# Redesigning a nanobody against a Brachybacterium nucleotidyltransferase family protein

Target sequence: MDAEVVTHQPTVTLQDVRAAAPRIRSVVKKHRGTGRVLVFGSVARGTTSRASDVDLLVEFESAASYFDLIAAQLELSDELGVPVDVMSLGARGRAADHARAQAVALT

Starting nanobody, numbered sequentially: QVQLQESGGGLVQPGGSLRLSCAASGSVSNIQLTGWYRQPPGKQREWVATIFSNGNIEYADSVKGRFAISRDNAKNTVYLQMNDLKPEDTAVYYCNAVSDWGISWGQGTQVTVSS

Computed backbone of the complex, before any changes:
Amino acid sequence: MDAEVVTHQPTVTLQDVRAAAPRIRSVVKKHRGTGRVLVFGSVARGTTSRASDVDLLVEFESAASYFDLIAAQLELSDELGVPVDVMSLGARGRAADHARAQAVALT
Amino acid sequence: QVQLQESGGGLVQPGGSLRLSCAASGSVSNIQLTGWYRQPPGKQREWVATIFSNGNIEYADSVKGRFAISRDNAKNTVYLQMNDLKPEDTAVYYCNAVSDWGISWGQGTQVTVSS
Repeated sequence: MDAEVVTHQPTVTLQDVRAAAPRIRSVVKKHRGTGRVLVFGSVARGTTSRASDVDLLVEFESAASYFDLIAAQLELSDELGVPVDVMSLGARGRAADHARAQAVALT
Repeated sequence: QVQLQESGGGLVQPGGSLRLSCAASGSVSNIQLTGWYRQPPGKQREWVATIFSNGNIEYADSVKGRFAISRDNAKNTVYLQMNDLKPEDTAVYYCNAVSDWGISWGQGTQVTVSS
């Protein structure tokens, strides 16, 4: 496993994301999320690897709209200081199936 | 799976007009909505307008009556016609598209309204 030194851009590990779990859940619940969040993508695949973005699967309440999804993504990116991609945990399609298959719990 | 490309930004005087374009490619048949957001200097990205796949349209209060969103399905392109532009409309404008609860964003186009 190659060590990566970040001198000019923020990166995160799975441990960093899990340490931020209370803040992540707070933002998600503000935008009609249930509080269930999973991590996927490069952060989820390597606990010692650093990543420049964070991929999250978020469960939303049935009353949630696409505006909630977009707002959650924007606020989480601001909160974590790195780009965050949010996908609905209930999304359909091959990309969503792949994300769920590799995902790990936030906590 | 959806790629978005904005165009049409530029420098314009107050009271002027610009039309922004958001061309979509890739898995475009799954798009549920396309929207415009903007990020003014030093501020967070804010919502501007949305067009849904069923044709419904919504606007932010600050742009109602001045901006018009439209869609050309044959070209997979969504437009934002911006009229009566004001200095406070200065921002990087981003389009997005939501498909199956996933979000795609363009890279943004700069609009500057200055005398």

All structures and outcomes here are computed predictions, unverified by measurement.

## Step 1

If we introduce T50M/I103R, should we expect the binder to improve?

Prediction: No, expect a steep decline. In the starting binder, Thr50 rests against target Phe67, and Ile103 in CDR3 against the target's helical Leu69, Ile70 and Gln73. The variant has no reliable pose. A charged arginine may suit that largely nonpolar patch poorly, though neither swap is tested alone.

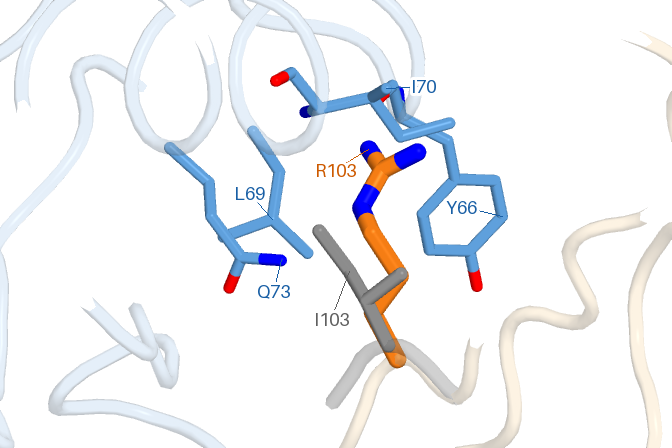
I103R overlaid on the parent's pose, with the old side chain gray, the new one orange, and target Tyr66, Leu69, Ile70 and Gln73 blue. Dashes in these pictures mark polar contacts in a single prediction; some don't hold up in repeat predictions, and the text doesn't count them.

## Step 2

Is Q32A/N54D/I103V an upgrade?

Prediction: No, a large downgrade. The parent's Gln32 in CDR1 meets target Tyr66, while its Asn54 has no steady partner. The variant cannot be placed confidently. Valine may underfill the space binder Ile103 occupies, but the swaps' effects cannot be separated.

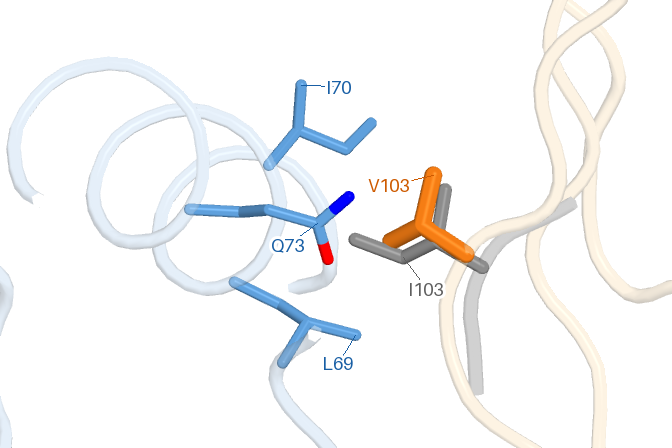
I103V beside target Leu69, Ile70 and Gln73.

## Step 3

Would you expect Q32E/N56A/I103V to loosen this binder's hold on the target?

Prediction: Yes, the modelled hold loosens. Binder Asn56 has no lasting contact to lose, so suspicion falls on the new charge at position 32 or the shortened side chain at 103. No dependable pose emerges to settle it.

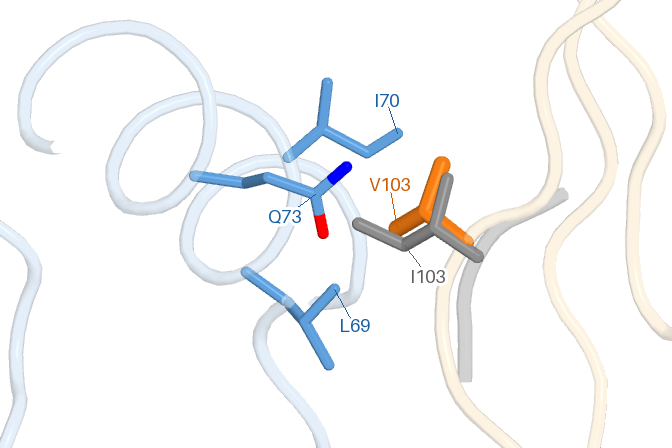
I103V with target Leu69, Ile70 and Gln73.

## Step 4

Does the Q32F/G102R variant gain or lose predicted affinity compared with the parent sequence?

Prediction: It gains predicted affinity and becomes the parent sequence. Binder Phe32 lies against target Tyr66, as glutamine does. In CDR3, Gly102 has no steady contact, whereas Arg102 reaches Met87 on a target strand. Arginine's long aliphatic stem plausibly suits methionine, although either swap could supply the gain.

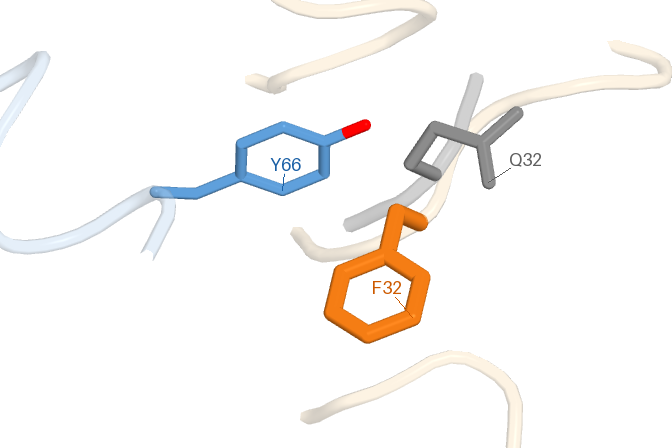
Q32F beside target Tyr66.

## Step 5

How is the computed favourability of binding affected by F32L/T50A/F52Y?

Prediction: It is essentially unaffected, so the parent stays. Binder Leu32 keeps the contact with target Tyr66, and binder Ala50 the one with target Phe67. The binder's Tyr52 only grazes that ring, which its Phe52 presses against. These positions appear to allow some variety.

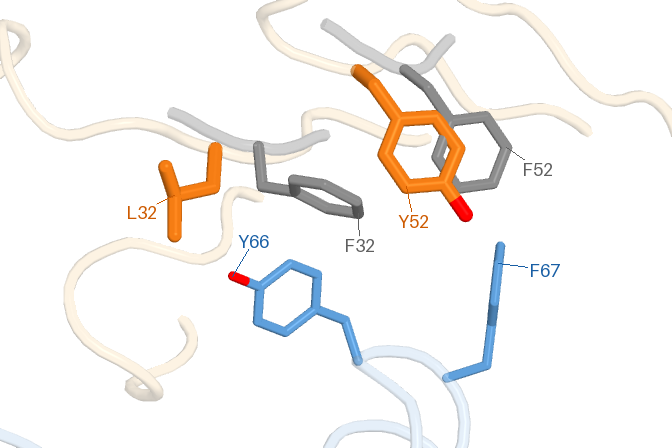
F32L and F52Y with target Tyr66 and Phe67.

## Step 6

If we introduce T50V/D100M/W101S, should we expect an improvement?

Prediction: No, expect a sharp decline. Binder Trp101 spreads across target Ser65, Tyr66, Leu69, Ser88 and Ala91; serine merely skims target Val86, Met87, Ser88 and Ala91. Binder Met100 loses aspartate's faint contacts, and the binder's Val50 and Phe52 both ease off target Phe67. Losing the broad indole ring is a likely contributor.

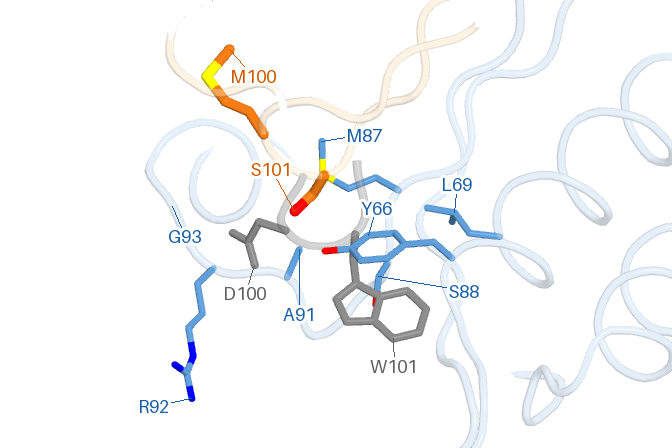
W101S and D100M among target Tyr66, Leu69, Met87, Ser88, Ala91 and Arg92.

## Step 7

Is F32A an upgrade?

Prediction: Yes, an upgrade, and it is carried forward. Binder Ala32 still meets target Tyr66, so a ring seems unnecessary here. Elsewhere, binder Arg102 gains a salt bridge to target Asp85, though that need not explain the gain. Alanine at 32 now looks an unlikely culprit in step 2.

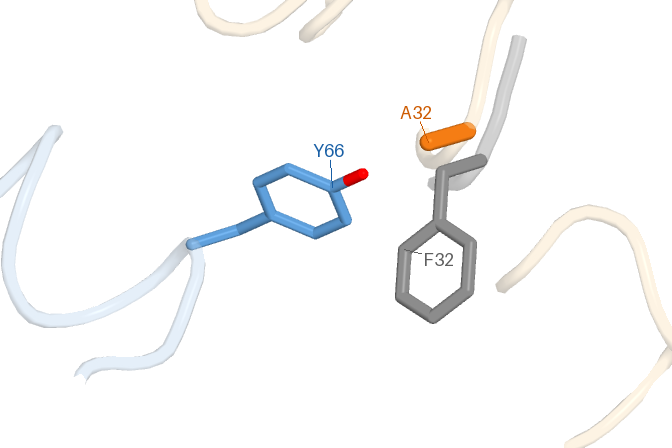
F32A beside target Tyr66.

## Step 8

Would you expect E58I to loosen the binder's hold?

Prediction: No, the expected hold is about the same, and the parent stays. In CDR2, isoleucine settles against target Phe67, which glutamate only brushes. However, binder Trp47 loses its contact with that ring and binder Arg102 loses its salt bridge, so the changes may cancel.

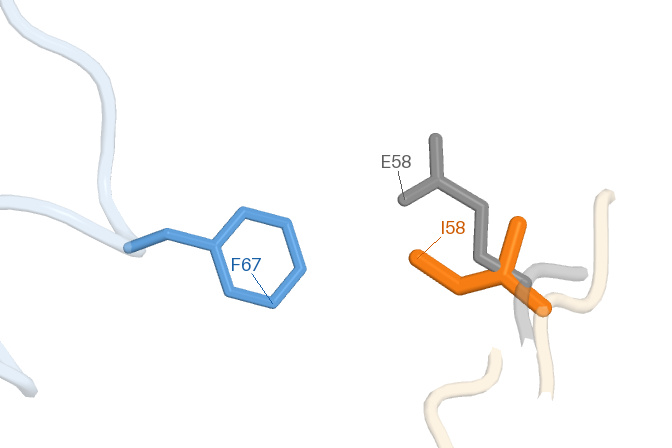
E58I beside target Phe67.

## Step 9

Does E58F/R102H/I103V gain or lose predicted affinity compared with the parent sequence?

Prediction: It loses a great deal of predicted affinity. Binder Phe58 finds no steady partner, and binder Trp47 leaves target Phe67. The binder's His102 keeps target Met87 but trades the salt bridge to Asp85 for a hydrogen bond. Its Val103 retains target Leu69 and Ile70 but misses Gln73, a possible cost of shortening the side chain.

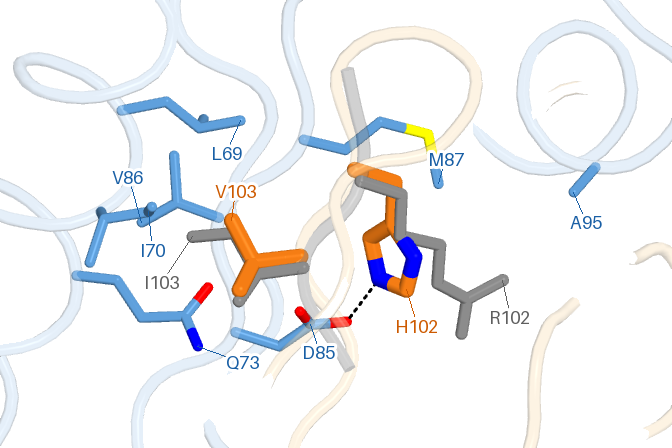
I103V and R102H with target Leu69, Ile70, Gln73, Asp85 and Met87.

## Step 10

How is the computed favourability of binding affected by A32Y/L33Y/W101F?

Prediction: It goes down steeply. The parent's Ala32 and Leu33 both meet target Tyr66, and its Trp101 adds a backbone hydrogen bond with target Ser88 to its broad contacts. The variant yields no trustworthy pose. Two tyrosines might crowd CDR1, or phenylalanine might cover too little surface.

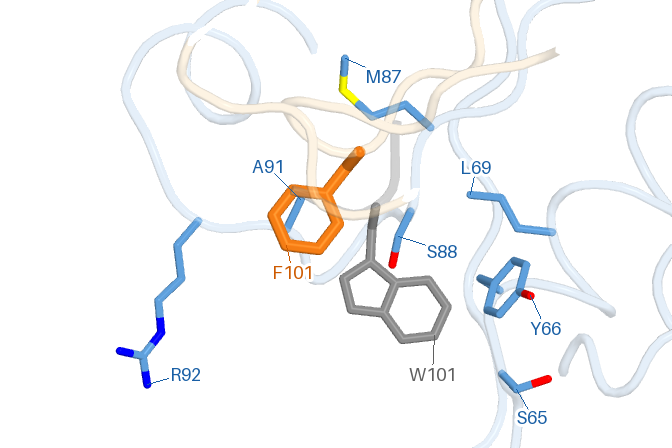
W101F among target Ser65, Tyr66, Leu69, Ser88 and Ala91.

## Step 11

If we introduce D100P/R102T/I103F, should we expect the binder to improve?

Prediction: No, expect a large decline. In the parent, these CDR3 residues respectively brush the target's Ala91 and Arg92, engage its Asp85 and Met87, and sit on its helix. The variant's placement is uncertain; proline could distort the binder's loop, or phenylalanine could be too bulky.

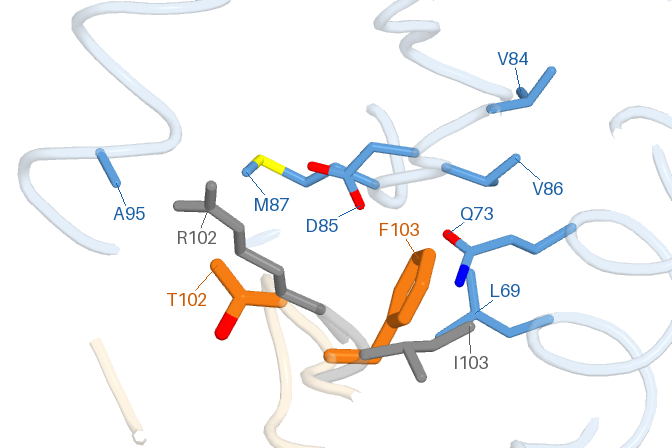
I103F and R102T overlaid on the parent's pose, near target Leu69, Gln73, Asp85 and Met87.

## Step 12

Is T50Y/R102Q/I103T an upgrade?

Prediction: No, a severe downgrade. Binder Tyr50 reaches target Ile70 as well as Phe67, while binder Gln102 keeps target Met87 without the salt bridge. Binder Thr103 hydrogen-bonds to target Gln73 but gives up Ile70. The new polar bond may be poor compensation for lost nonpolar contact.

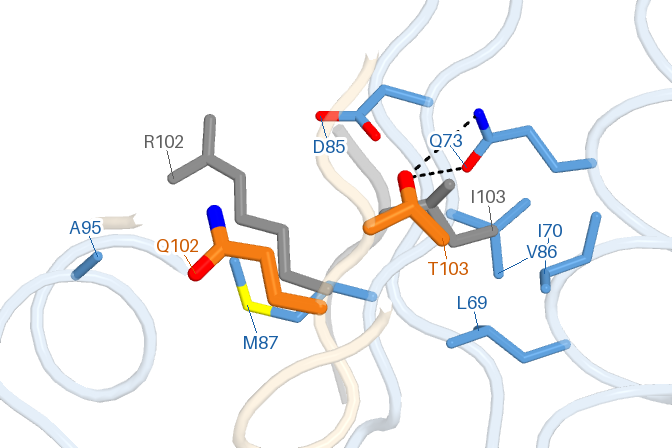
I103T and R102Q with target Leu69, Ile70, Gln73, Asp85 and Met87.

## Step 13

Would you expect D100G to loosen the binder's hold?

Prediction: No, the modelled hold hardly changes, and the swap is not kept. Binder Asp100 grazes target Ala91 and Arg92; glycine grazes only Ala91. Binder Arg102 also loses its salt bridge, which suggests that neither the bridge nor the Asp100 side chain contributes much.

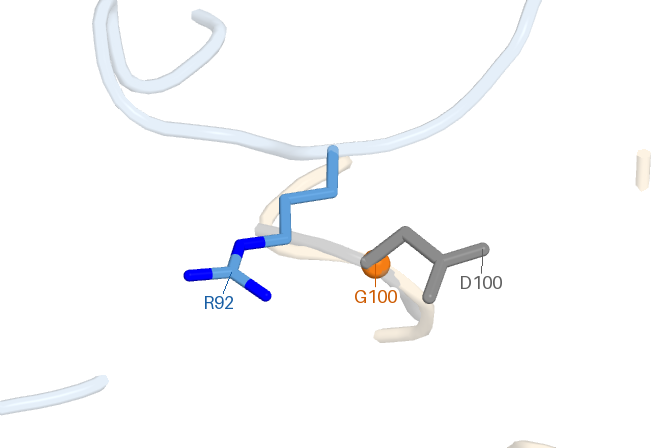
D100G near target Arg92.

## Step 14

Does I103E gain or lose predicted affinity compared with the parent sequence?

Prediction: It loses predicted affinity heavily. Binder Ile103 nestles against target Leu69, Ile70 and Gln73, and with glutamate no convincing pose remains. This single swap isolates the position, where burying a charge against nonpolar side chains is probably costly.

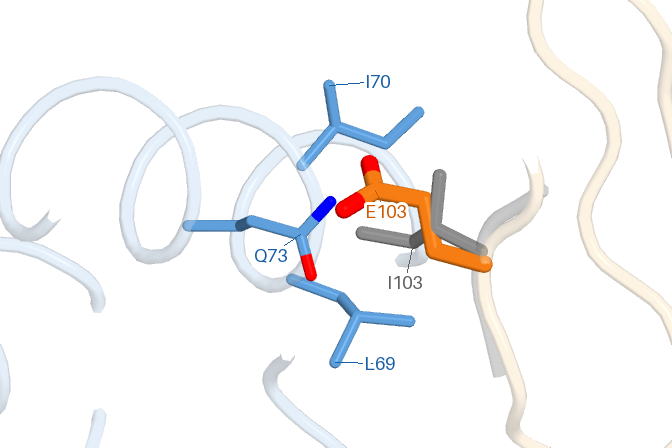
I103E overlaid on the parent's pose, beside target Leu69, Ile70 and Gln73.

## Step 15

How is the computed favourability of binding affected by E58N?

Prediction: It is about the same, and the parent stays. Binder residue 58 loses its light touch on target Phe67. The binder's Arg45 and Trp47 also slip off target Leu74 and Phe67, and its Arg102 salt bridge disappears. The contacts do not explain why this costs so little.

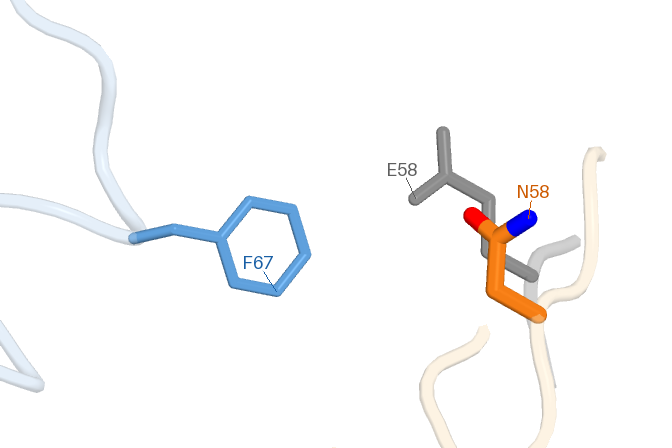
E58N near target Phe67.

## Step 16

If we introduce N30D/F52L/N96V, should we expect an improvement?

Prediction: Yes, improvement is expected, and all three swaps enter the parent sequence. Binder residue 30 has no steady contact before or after, and Val96, like asparagine, only brushes target Ile70. Binder Leu52 gives up target Phe67 while binder Leu33 gains it, and the Arg102 salt bridge is lost. A less polar residue at 96 may help, but the contacts offer no clear cause.

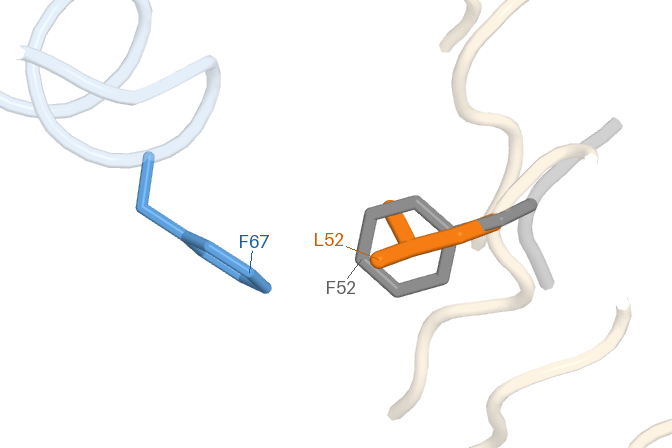
F52L near target Phe67.

## Step 17

Is I103L an upgrade?

Prediction: No, a large downgrade. Binder Leu103 meets target Leu69, Ile70 and Gln73 just as isoleucine does, so the contacts alone do not explain it. Since the two are isomers, the site probably depends on isoleucine's branching as well as its nonpolar character.

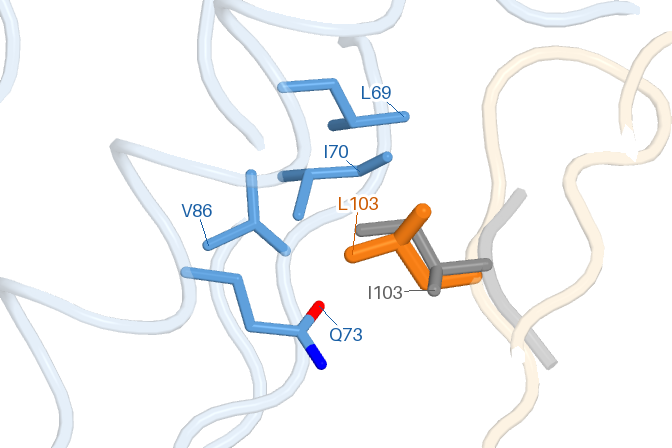
I103L with target Leu69, Ile70, Gln73 and Val86.

## Step 18

Would you expect V98I/R102D to loosen the binder's hold?

Prediction: Yes, the predicted hold loosens. Binder Ile98 keeps valine's contacts with target Tyr66 and Ile70. Binder Asp102 only skims target Leu69 and Met87, where arginine leans on Met87, and binder Leu33 loses target Phe67. A short acid may fit poorly near target Asp85, though extra bulk at 98 could also matter.

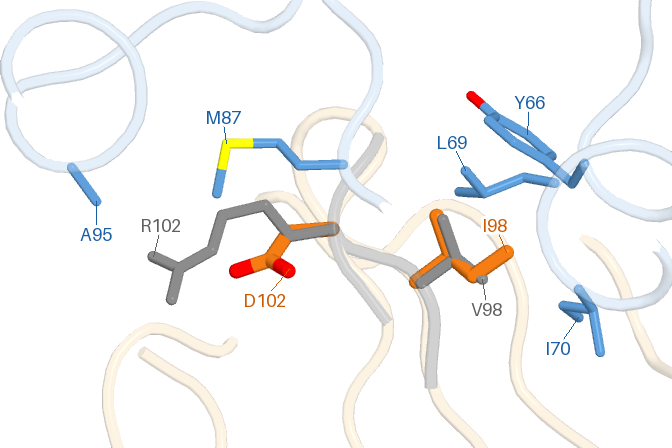
V98I and R102D with target Tyr66, Leu69, Ile70 and Met87.

## Step 19

Does W101M gain or lose predicted affinity compared with the parent sequence?

Prediction: It loses predicted affinity. Binder Met101 keeps target Tyr66 and Ser88, adding Ala91 and a backbone hydrogen bond to Ser88, but loses Ser65 and Leu69. Binder Leu33 also leaves target Phe67. A flexible chain seems unable to replace tryptophan's broad, flat surface.

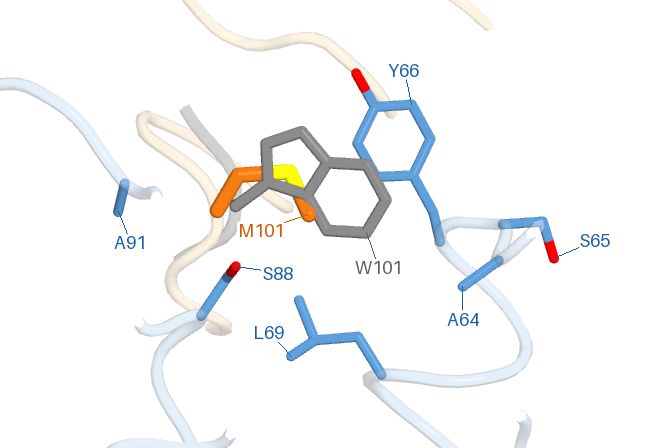
W101M among target Ser65, Tyr66, Leu69, Ser88 and Ala91.

## What this target wants

The best design comes from step 16 and carries N30D/Q32A/F52L/N96V/G102R relative to the start. It is predicted to be far better than the starting nanobody, with a confidently modelled interface.

Final sequence: QVQLQESGGGLVQPGGSLRLSCAASGSVSDIALTGWYRQPPGKQREWVATILSNGNIEYADSVKGRFAISRDNAKNTVYLQMNDLKPEDTAVYYCVAVSDWRISWGQGTQVTVSS

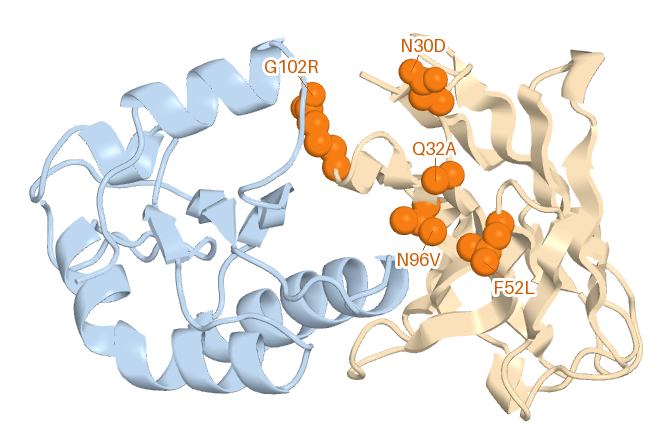
The final complex, with the target pale blue, the binder pale orange and side chains that differ from the start as orange spheres.

The predictions favour nonpolar coverage of the target's helical Tyr66, Phe67, Leu69, Ile70 and Leu74. In the binder, the clearest needs are isoleucine at 103 and tryptophan at 101. Its Leu33, Tyr37, Arg45, Trp47, Thr50, Val98 and Trp105 extend that cover, and its Gln44 hydrogen-bonds to target Asp78, though none of these is tested alone.

At binder position 32, the predictions favour alanine over phenylalanine. Arginine at 102 appears to suit target Met87, although it is only ever changed alongside other residues and its salt bridge seems dispensable. Asp30, Leu52 and Val96 are favoured as a group, while binder positions 58 and 100 tolerate the single swaps tried without benefit.

The predictions argue against shrinking binder Trp101 or replacing binder Ile103, whether with a charged residue or one as similar as leucine.